A phenylalanine sits at the very end of our target chain, offering a partner both an aromatic ring and a polar stretch of backbone. The chain comes from a Bacteroidota protein with a 2Fe-2S ferredoxin-type domain, and facing it is a helical minibinder of 83 residues.

Target: MTPKEETKLAETPDEQSENVKVTLTLNGNTKHIQWNKQIPLLDAMLHAGIDAPHSCCRGTCGTCVCKLEEGEVRLKRNFVLSEAHVQQGLILACVAVPISATVKINYDEF

Starting binder: SLSREERERQFDRVVERIREVLRENYPGEEAERLFREFEKNAEHMRKIFVKLGLRNESVFSGFGGEVSEEVYEKLKEAVKELE

Backbone model:
Amino acid sequence: MTPKEETKLAETPDEQSENVKVTLTLNGNTKHIQWNKQIPLLDAMLHAGIDAPHSCCRGTCGTCVCKLEEGEVRLKRNFVLSEAHVQQGLILACVAVPISATVKINYDEF
Amino acid sequence: SLSREERERQFDRVVERIREVLRENYPGEEAERLFREFEKNAEHMRKIFVKLGLRNESVFSGFGGEVSEEVYEKLKEAVKELE
């Protein structure tokens, strides 16, 4: 089966994307967005019109803290979370870069 | 290990100080608008502040783009006095 012909390498959404798939829970709602690997997770959410909690965007204040329920990310900076917090699955969305192809995060329960 | 209620009272104290500084440095309508913008994330910040034991500055550190640098420094000094 040859699902896609190569004639559609352009800018369109039907291109096989290297974007990361994000499932997020915020304020009791579950939403799905595409995360461009070249920007932090928070920026991807804000670009998609999701009013995710944020303040400093530099990894220093904690406002962007959420729980990573599935997937794997790396934090470019972390002046807020202890190792225990990280082991519990807490991340800083404003400085998170993706490692896995899918992630699931939760802002409501942690 | 501080009690949850002690951390929540500290959060409330910090928030009150933020409001005071805004009211001292901006006209009433603008001060209230700025405080409402801050309040949009307040419940999330309360949870984080209490659970993680964050420093007082963390409550408003990302608010810098909303206020002048002069006011930001005043906020920083005002909440540091509570520590």

Each mutant makes one swap in the incumbent, the best binder so far, and the swap is carried forward only if the mutant beats it. All the structures and binding changes here are computed, and none has been checked by measurement.

## Ser61 to Ala

Scored against the target, the Ser61 to Ala mutant shows no real change in predicted affinity. The position lies on the binder's third helix. Neither version settles into a reliable placement on the target, so there are no contacts to compare, and the starting design stays.

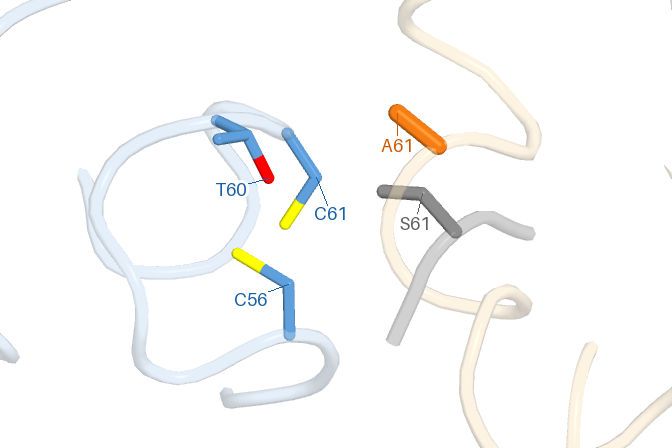
Ser61 to Ala, with the old side chain in gray, the new one in orange, and target Cys56, Thr60 and Cys61 in blue. Throughout, dashed lines are the polar contacts of just the one model drawn; a bond that most other predictions lack is treated as absent in the text.

## His44 to Glu

If we swap His44 to Glu on the second helix, predicted binding holds steady. The glutamate only grazes target Thr63. With the starting design's placement so uncertain, this says little about what the position prefers.

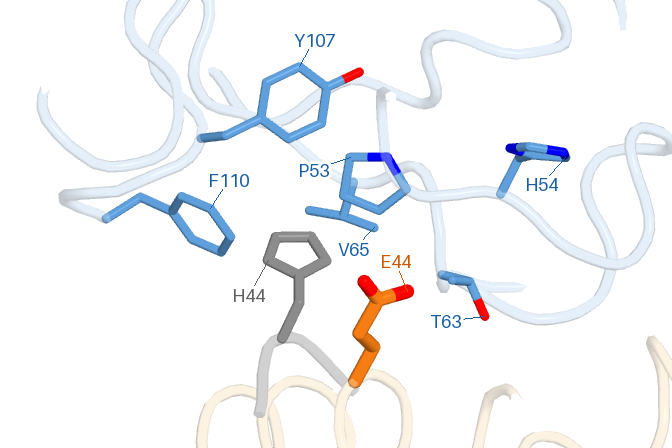
His44 to Glu, with target Pro53, Thr63, Val65 and Tyr107.

## Ser58 to Asn

The predicted effect of Ser58 to Asn is that binding gets stronger. Where the serine had no dependable contacts, the asparagine hydrogen-bonds from the third helix to the backbone of target Thr60. Loops often leave backbone groups available, and the longer amide side chain may reach them more easily. This mutant becomes the incumbent.

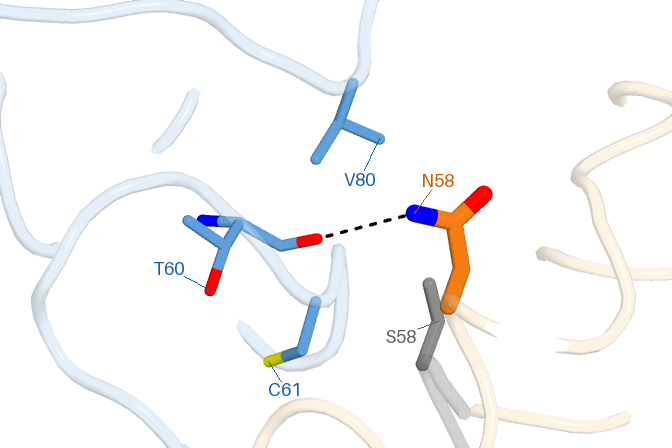
Ser58 to Asn, with target Thr60, Cys61 and Val80.

## Phe60 to Ala

The Phe60 to Ala mutant shows a large gain in predicted affinity, and the swap is kept. Neither side chain at this third-helix position touches the target consistently, although binder Asn58 now rests against target Cys61. Removing the bulky ring may let the helix seat better, but the contacts don't establish that.

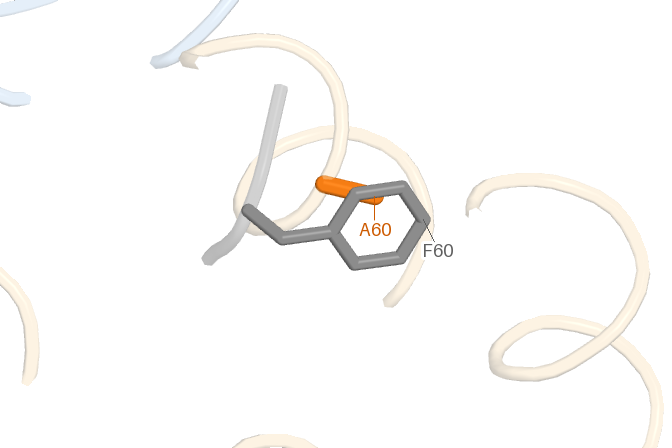
Phe60 to Ala, with no target residue near enough to draw.

## Ser61 to Ala, revisited

If we introduce Ser61 to Ala now, the prediction is tighter binding. The serine was hydrogen-bonding to target Thr60 and to the backbone of Thr60 and Cys61. Alanine gives that up and extends its packing from Thr60 to Cys61, while the backbone of binder Gly64 gains a hydrogen bond to target Arg58.

A small, helix-friendly side chain seems to suit this spot, perhaps only once the binder has a settled position. Ala61 joins Asn58 and Ala60 in the incumbent.

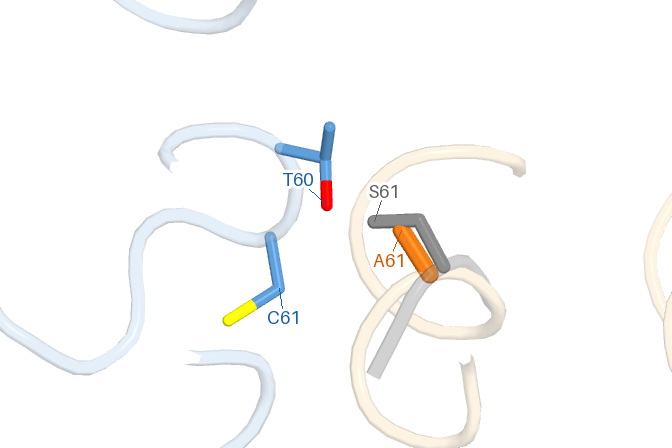
Ser61 to Ala, with target Thr60 and Cys61.

## His44 to Phe

The expected effect of His44 to Phe is weaker binding. Histidine leans on target Pro53 and hydrogen-bonds to the backbone of Val65. Phenylalanine touches Pro53, Thr63 and Val65, but its ring has no nitrogen to make that bond. Binder Lys47 also loses its bond to the backbone of target Tyr107, and both it and Lys51 stop packing against target Phe110. The new nonpolar contact apparently cannot cover those losses.

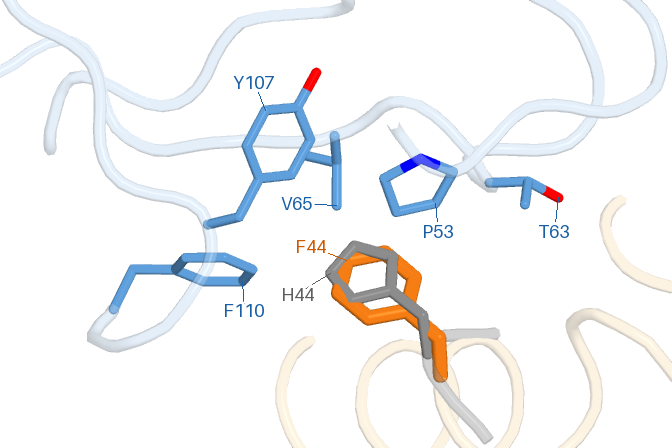
His44 to Phe, with target Pro53, Thr63, Val65, Tyr107 and Phe110.

## Asn58 to Tyr

Asn58 to Tyr brings a large loss in computed affinity. In the incumbent, the asparagine hydrogen-bonds to the backbones of target Thr60 and Phe79 and touches Cys61. Tyrosine keeps only the Phe79 bond, and binder Ile48 trades target Phe110 for Thr63. The ring is probably too long to bridge these loops as the compact amide does.

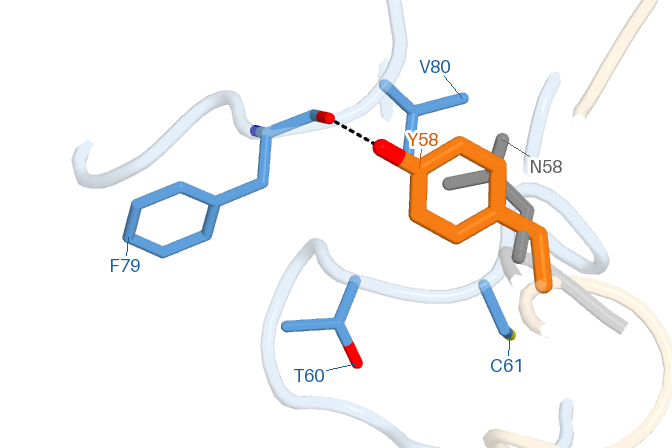
Asn58 to Tyr, with target Thr60, Cys61, Phe79 and Val80.

## Ile48 to Phe

If we swap Ile48 to Phe on the second helix, modelled binding loosens. Isoleucine sits against target Val65 and Phe110, and phenylalanine adds Val80, Leu81 and His85. However, binder Leu52 stops packing against target His85, and binder Leu54 loses Val80. The ring seems to crowd its neighbours, so touching more of the target need not mean a better fit.

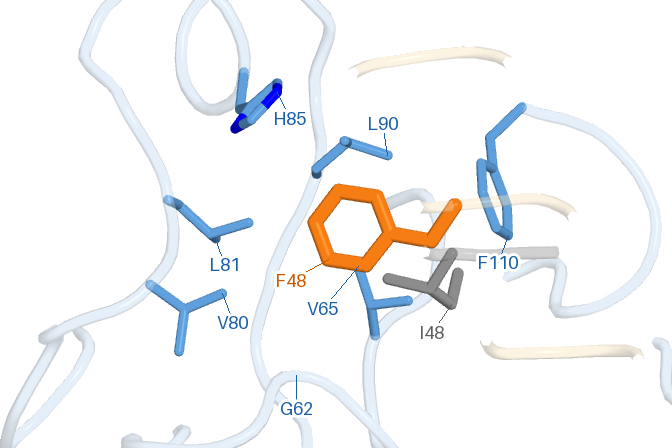
Ile48 to Phe, with target Val65, Val80, Leu81, His85 and Phe110.

## Leu54 to Ala

Leu54 to Ala is predicted to make binding neither stronger nor weaker. The leucine reaches from a binder loop to target Val80, whereas alanine makes no lasting contact. That hydrophobic touch appears to be worth little, and with no gain from the swap, Leu54 stays.

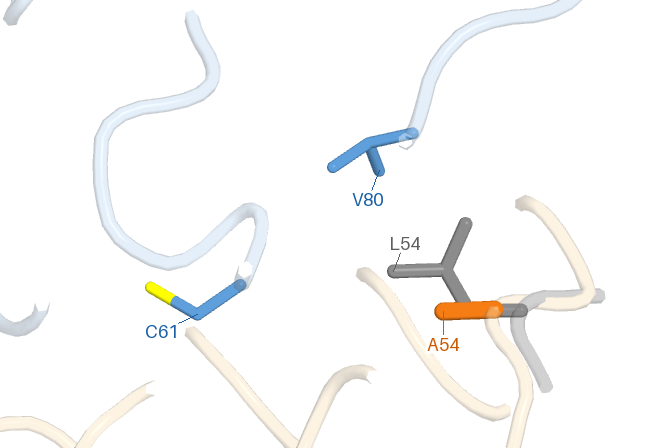
Leu54 to Ala, with target Cys61 and Val80.

## Asn41 to Thr

The Asn41 to Thr mutant has about the same computed affinity as the incumbent. From the second helix, asparagine touches target Pro53 and Thr63 and hydrogen-bonds to the His54 backbone. Threonine retains only Thr63.

Nearby, binder His44 shifts its hydrogen bond from the backbone of target Val65 to that of Thr63, binder Leu52 picks up Val65, and binder Met45 and Lys47 lose contacts. The changes may roughly cancel, and Asn41 remains.

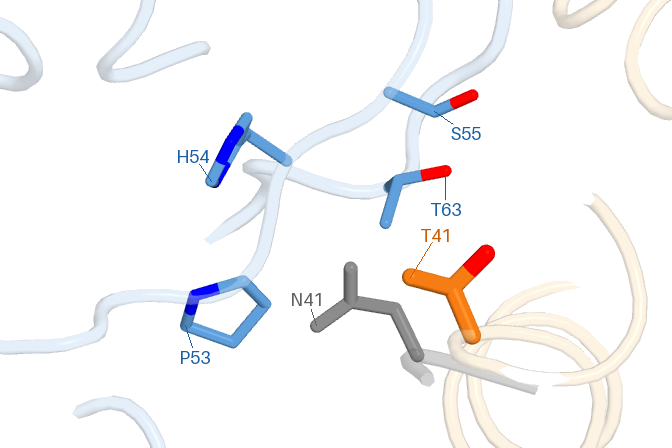
Asn41 to Thr, with target Pro53, His54, Ser55 and Thr63.

## Ala61 to Val

If we introduce Ala61 to Val, we see much looser binding in the prediction. Valine still touches target Thr60 and Cys61, but binder Asn58 comes off Cys61, and binder Ile48 moves from target Phe110 to Thr63. Valine branches right beside the backbone, which may wedge the helix away from this loop.

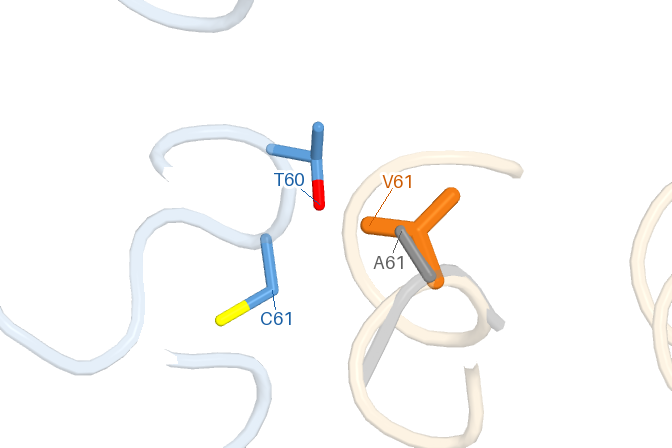
Ala61 to Val, with target Thr60 and Cys61.

## Ala61 to Gln

The expected effect of Ala61 to Gln is that binding stays about level. Glutamine preserves the packing against target Thr60 and Cys61, though the bond from binder Gly64 to target Arg58 disappears. Size alone therefore doesn't explain the valine result. Glutamine is slim near the backbone and can presumably turn its bulk aside. The incumbent keeps alanine.

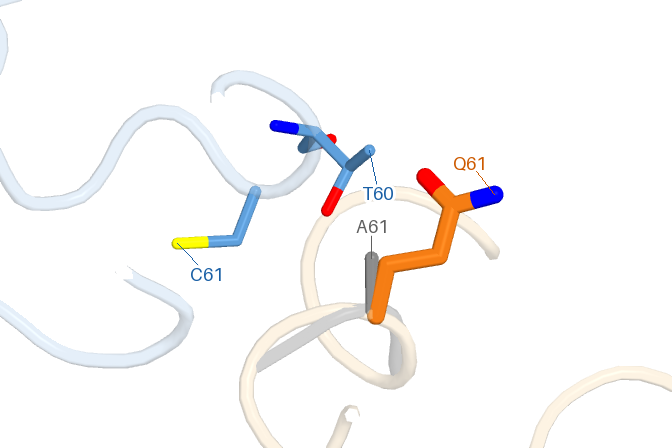
Ala61 to Gln, with target Thr60 and Cys61.

## Asn58 to Ile

Scored against the target, Asn58 to Ile gives a steep drop in predicted affinity. Isoleucine lies against target Cys61 and Val80 but cannot hydrogen-bond to the Thr60 and Phe79 backbones, and binder Met45 loses target Thr63. Together with serine and tyrosine, this suggests that the position needs a polar group at a particular reach.

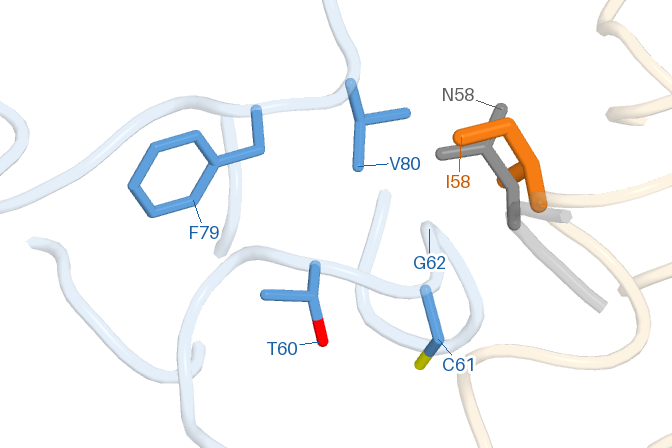
Asn58 to Ile, with target Thr60, Cys61, Phe79 and Val80.

## Leu52 to Val

Swap Leu52 to Val, and modelled binding becomes much looser. Near the end of the second helix, either residue packs against target His85 and Leu90 and hydrogen-bonds to His85 through its own backbone. Valine even adds target Phe110, but binder Ile48 loses that ring, and binder Gly64 loses its bond to target Arg58. The shorter, early-branching side chain may keep its partners only by shifting the binder.

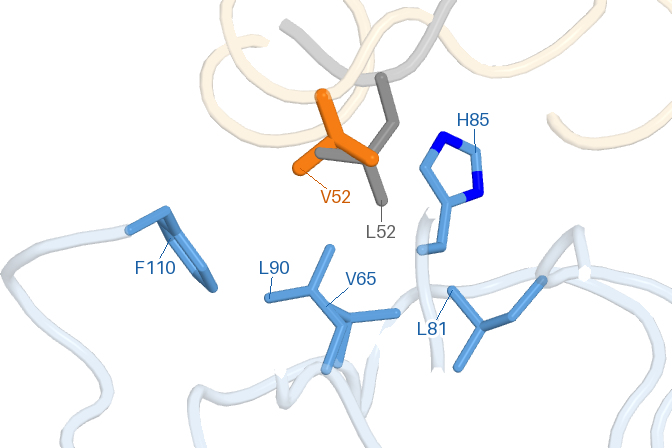
Leu52 to Val, with target Val65, His85, Leu90 and Phe110.

## Leu52 to Thr

The predicted effect of Leu52 to Thr is that binding weakens. Threonine retains leucine's contacts with target His85 and Leu90, while binder Lys51 loses its hydrogen bond to the backbone of target Phe110. Threonine is shaped like valine, which again points to leucine's reach or its greater comfort in a helix. The contacts don't clearly explain why threonine costs less than valine.

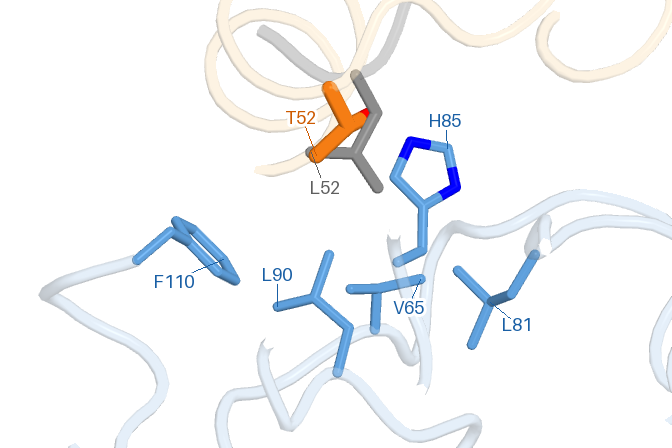
Leu52 to Thr, with target Val65, His85, Leu90 and Phe110.

## Lys51 to Ala

The Lys51 to Ala mutant shows a loss in computed affinity. This second-helix lysine lies along target Phe110 and hydrogen-bonds to its backbone, while alanine has no consistent contact. A long, positively charged side chain plausibly suits the acidic end of the target chain.

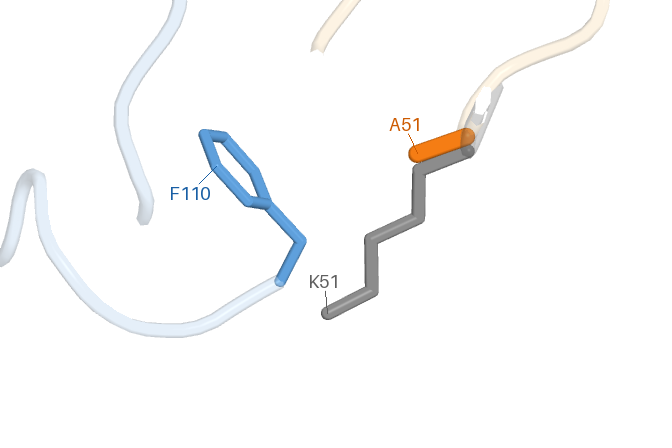
Lys51 to Ala, with target Phe110.

## Gly62 to Ala

If we introduce Gly62 to Ala on the third helix, predicted binding is essentially unchanged. The hydrogen bond to target Ser55 comes from the binder's backbone, so it survives the swap. The added methyl seems to fit without contributing, and glycine stays.

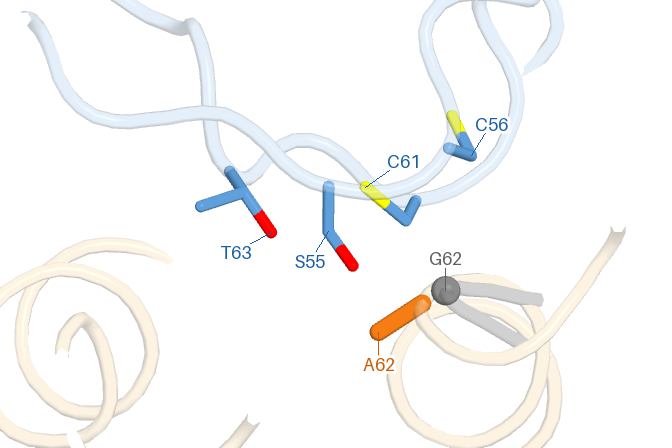
Gly62 to Ala, with target Ser55, Cys56, Cys61 and Thr63.

## Ile48 to Val

The expected effect of Ile48 to Val is much stronger binding. Valine is one carbon smaller yet still touches target Val65 and Phe110. Binder Leu52 now reaches Val65 too, while binder Lys51 stops packing against Phe110. Given the loss with phenylalanine here, space is probably tight, and a trim may let the helix settle. This mutant takes over as the incumbent.

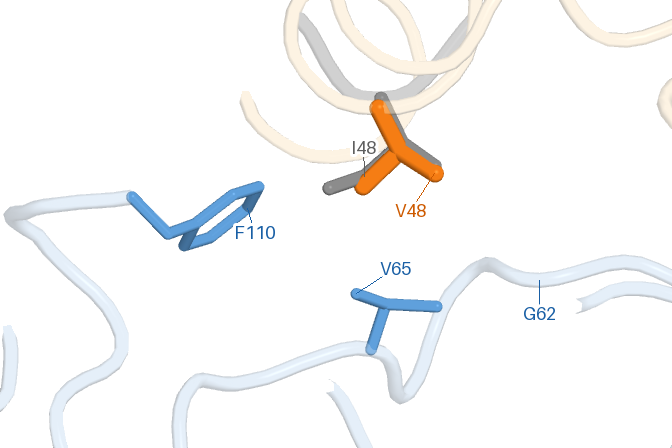
Ile48 to Val, with target Gly62, Val65 and Phe110.

## What this target wants

The best design combines Ile48 to Val, Ser58 to Asn, Phe60 to Ala and Ser61 to Ala. It is predicted to bind far better than the start, with a confidently modelled interface.

Final binder: SLSREERERQFDRVVERIREVLRENYPGEEAERLFREFEKNAEHMRKVFVKLGLRNENVAAGFGGEVSEEVYEKLKEAVKELE

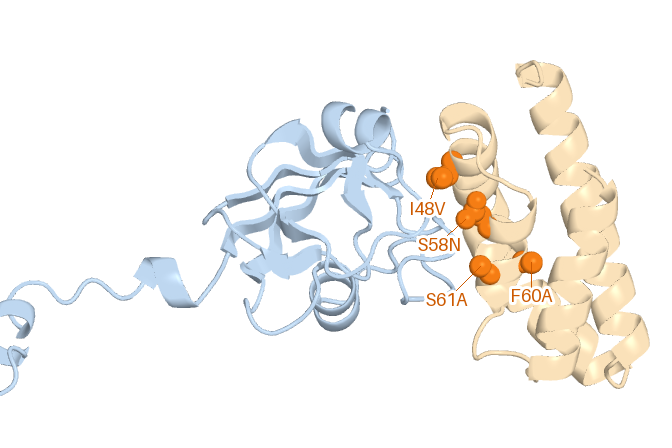
The final complex, with the target in pale blue, the binder in pale orange and the side chains that differ from the start as orange spheres.

On the binder's second helix, the predictions favor closely sized hydrophobic side chains: a compact Val48 against target Val65 and Phe110, and a longer Leu52 that also reaches His85 and Leu90. Around them, they favor polar residues that can bond to the target's backbone, with binder His44 meeting Val65 and binder Lys51 meeting Phe110. Binder Met45 and Lys47 also make contacts, though no swap tests them.

On the third helix, the predictions favor the short amide of Asn58 and a residue at 61 that is unbranched near the backbone, such as alanine, both facing target Thr60 and Cys61. Alanine is also much preferred to phenylalanine at binder position 60, despite making no regular contact. Positions 41, 54 and 62 tolerate the swaps tried.

The binder choices to avoid, by these predictions, are phenylalanine at 44 or 48, alanine at 51, valine or threonine at 52, tyrosine or isoleucine at 58, and valine at 61.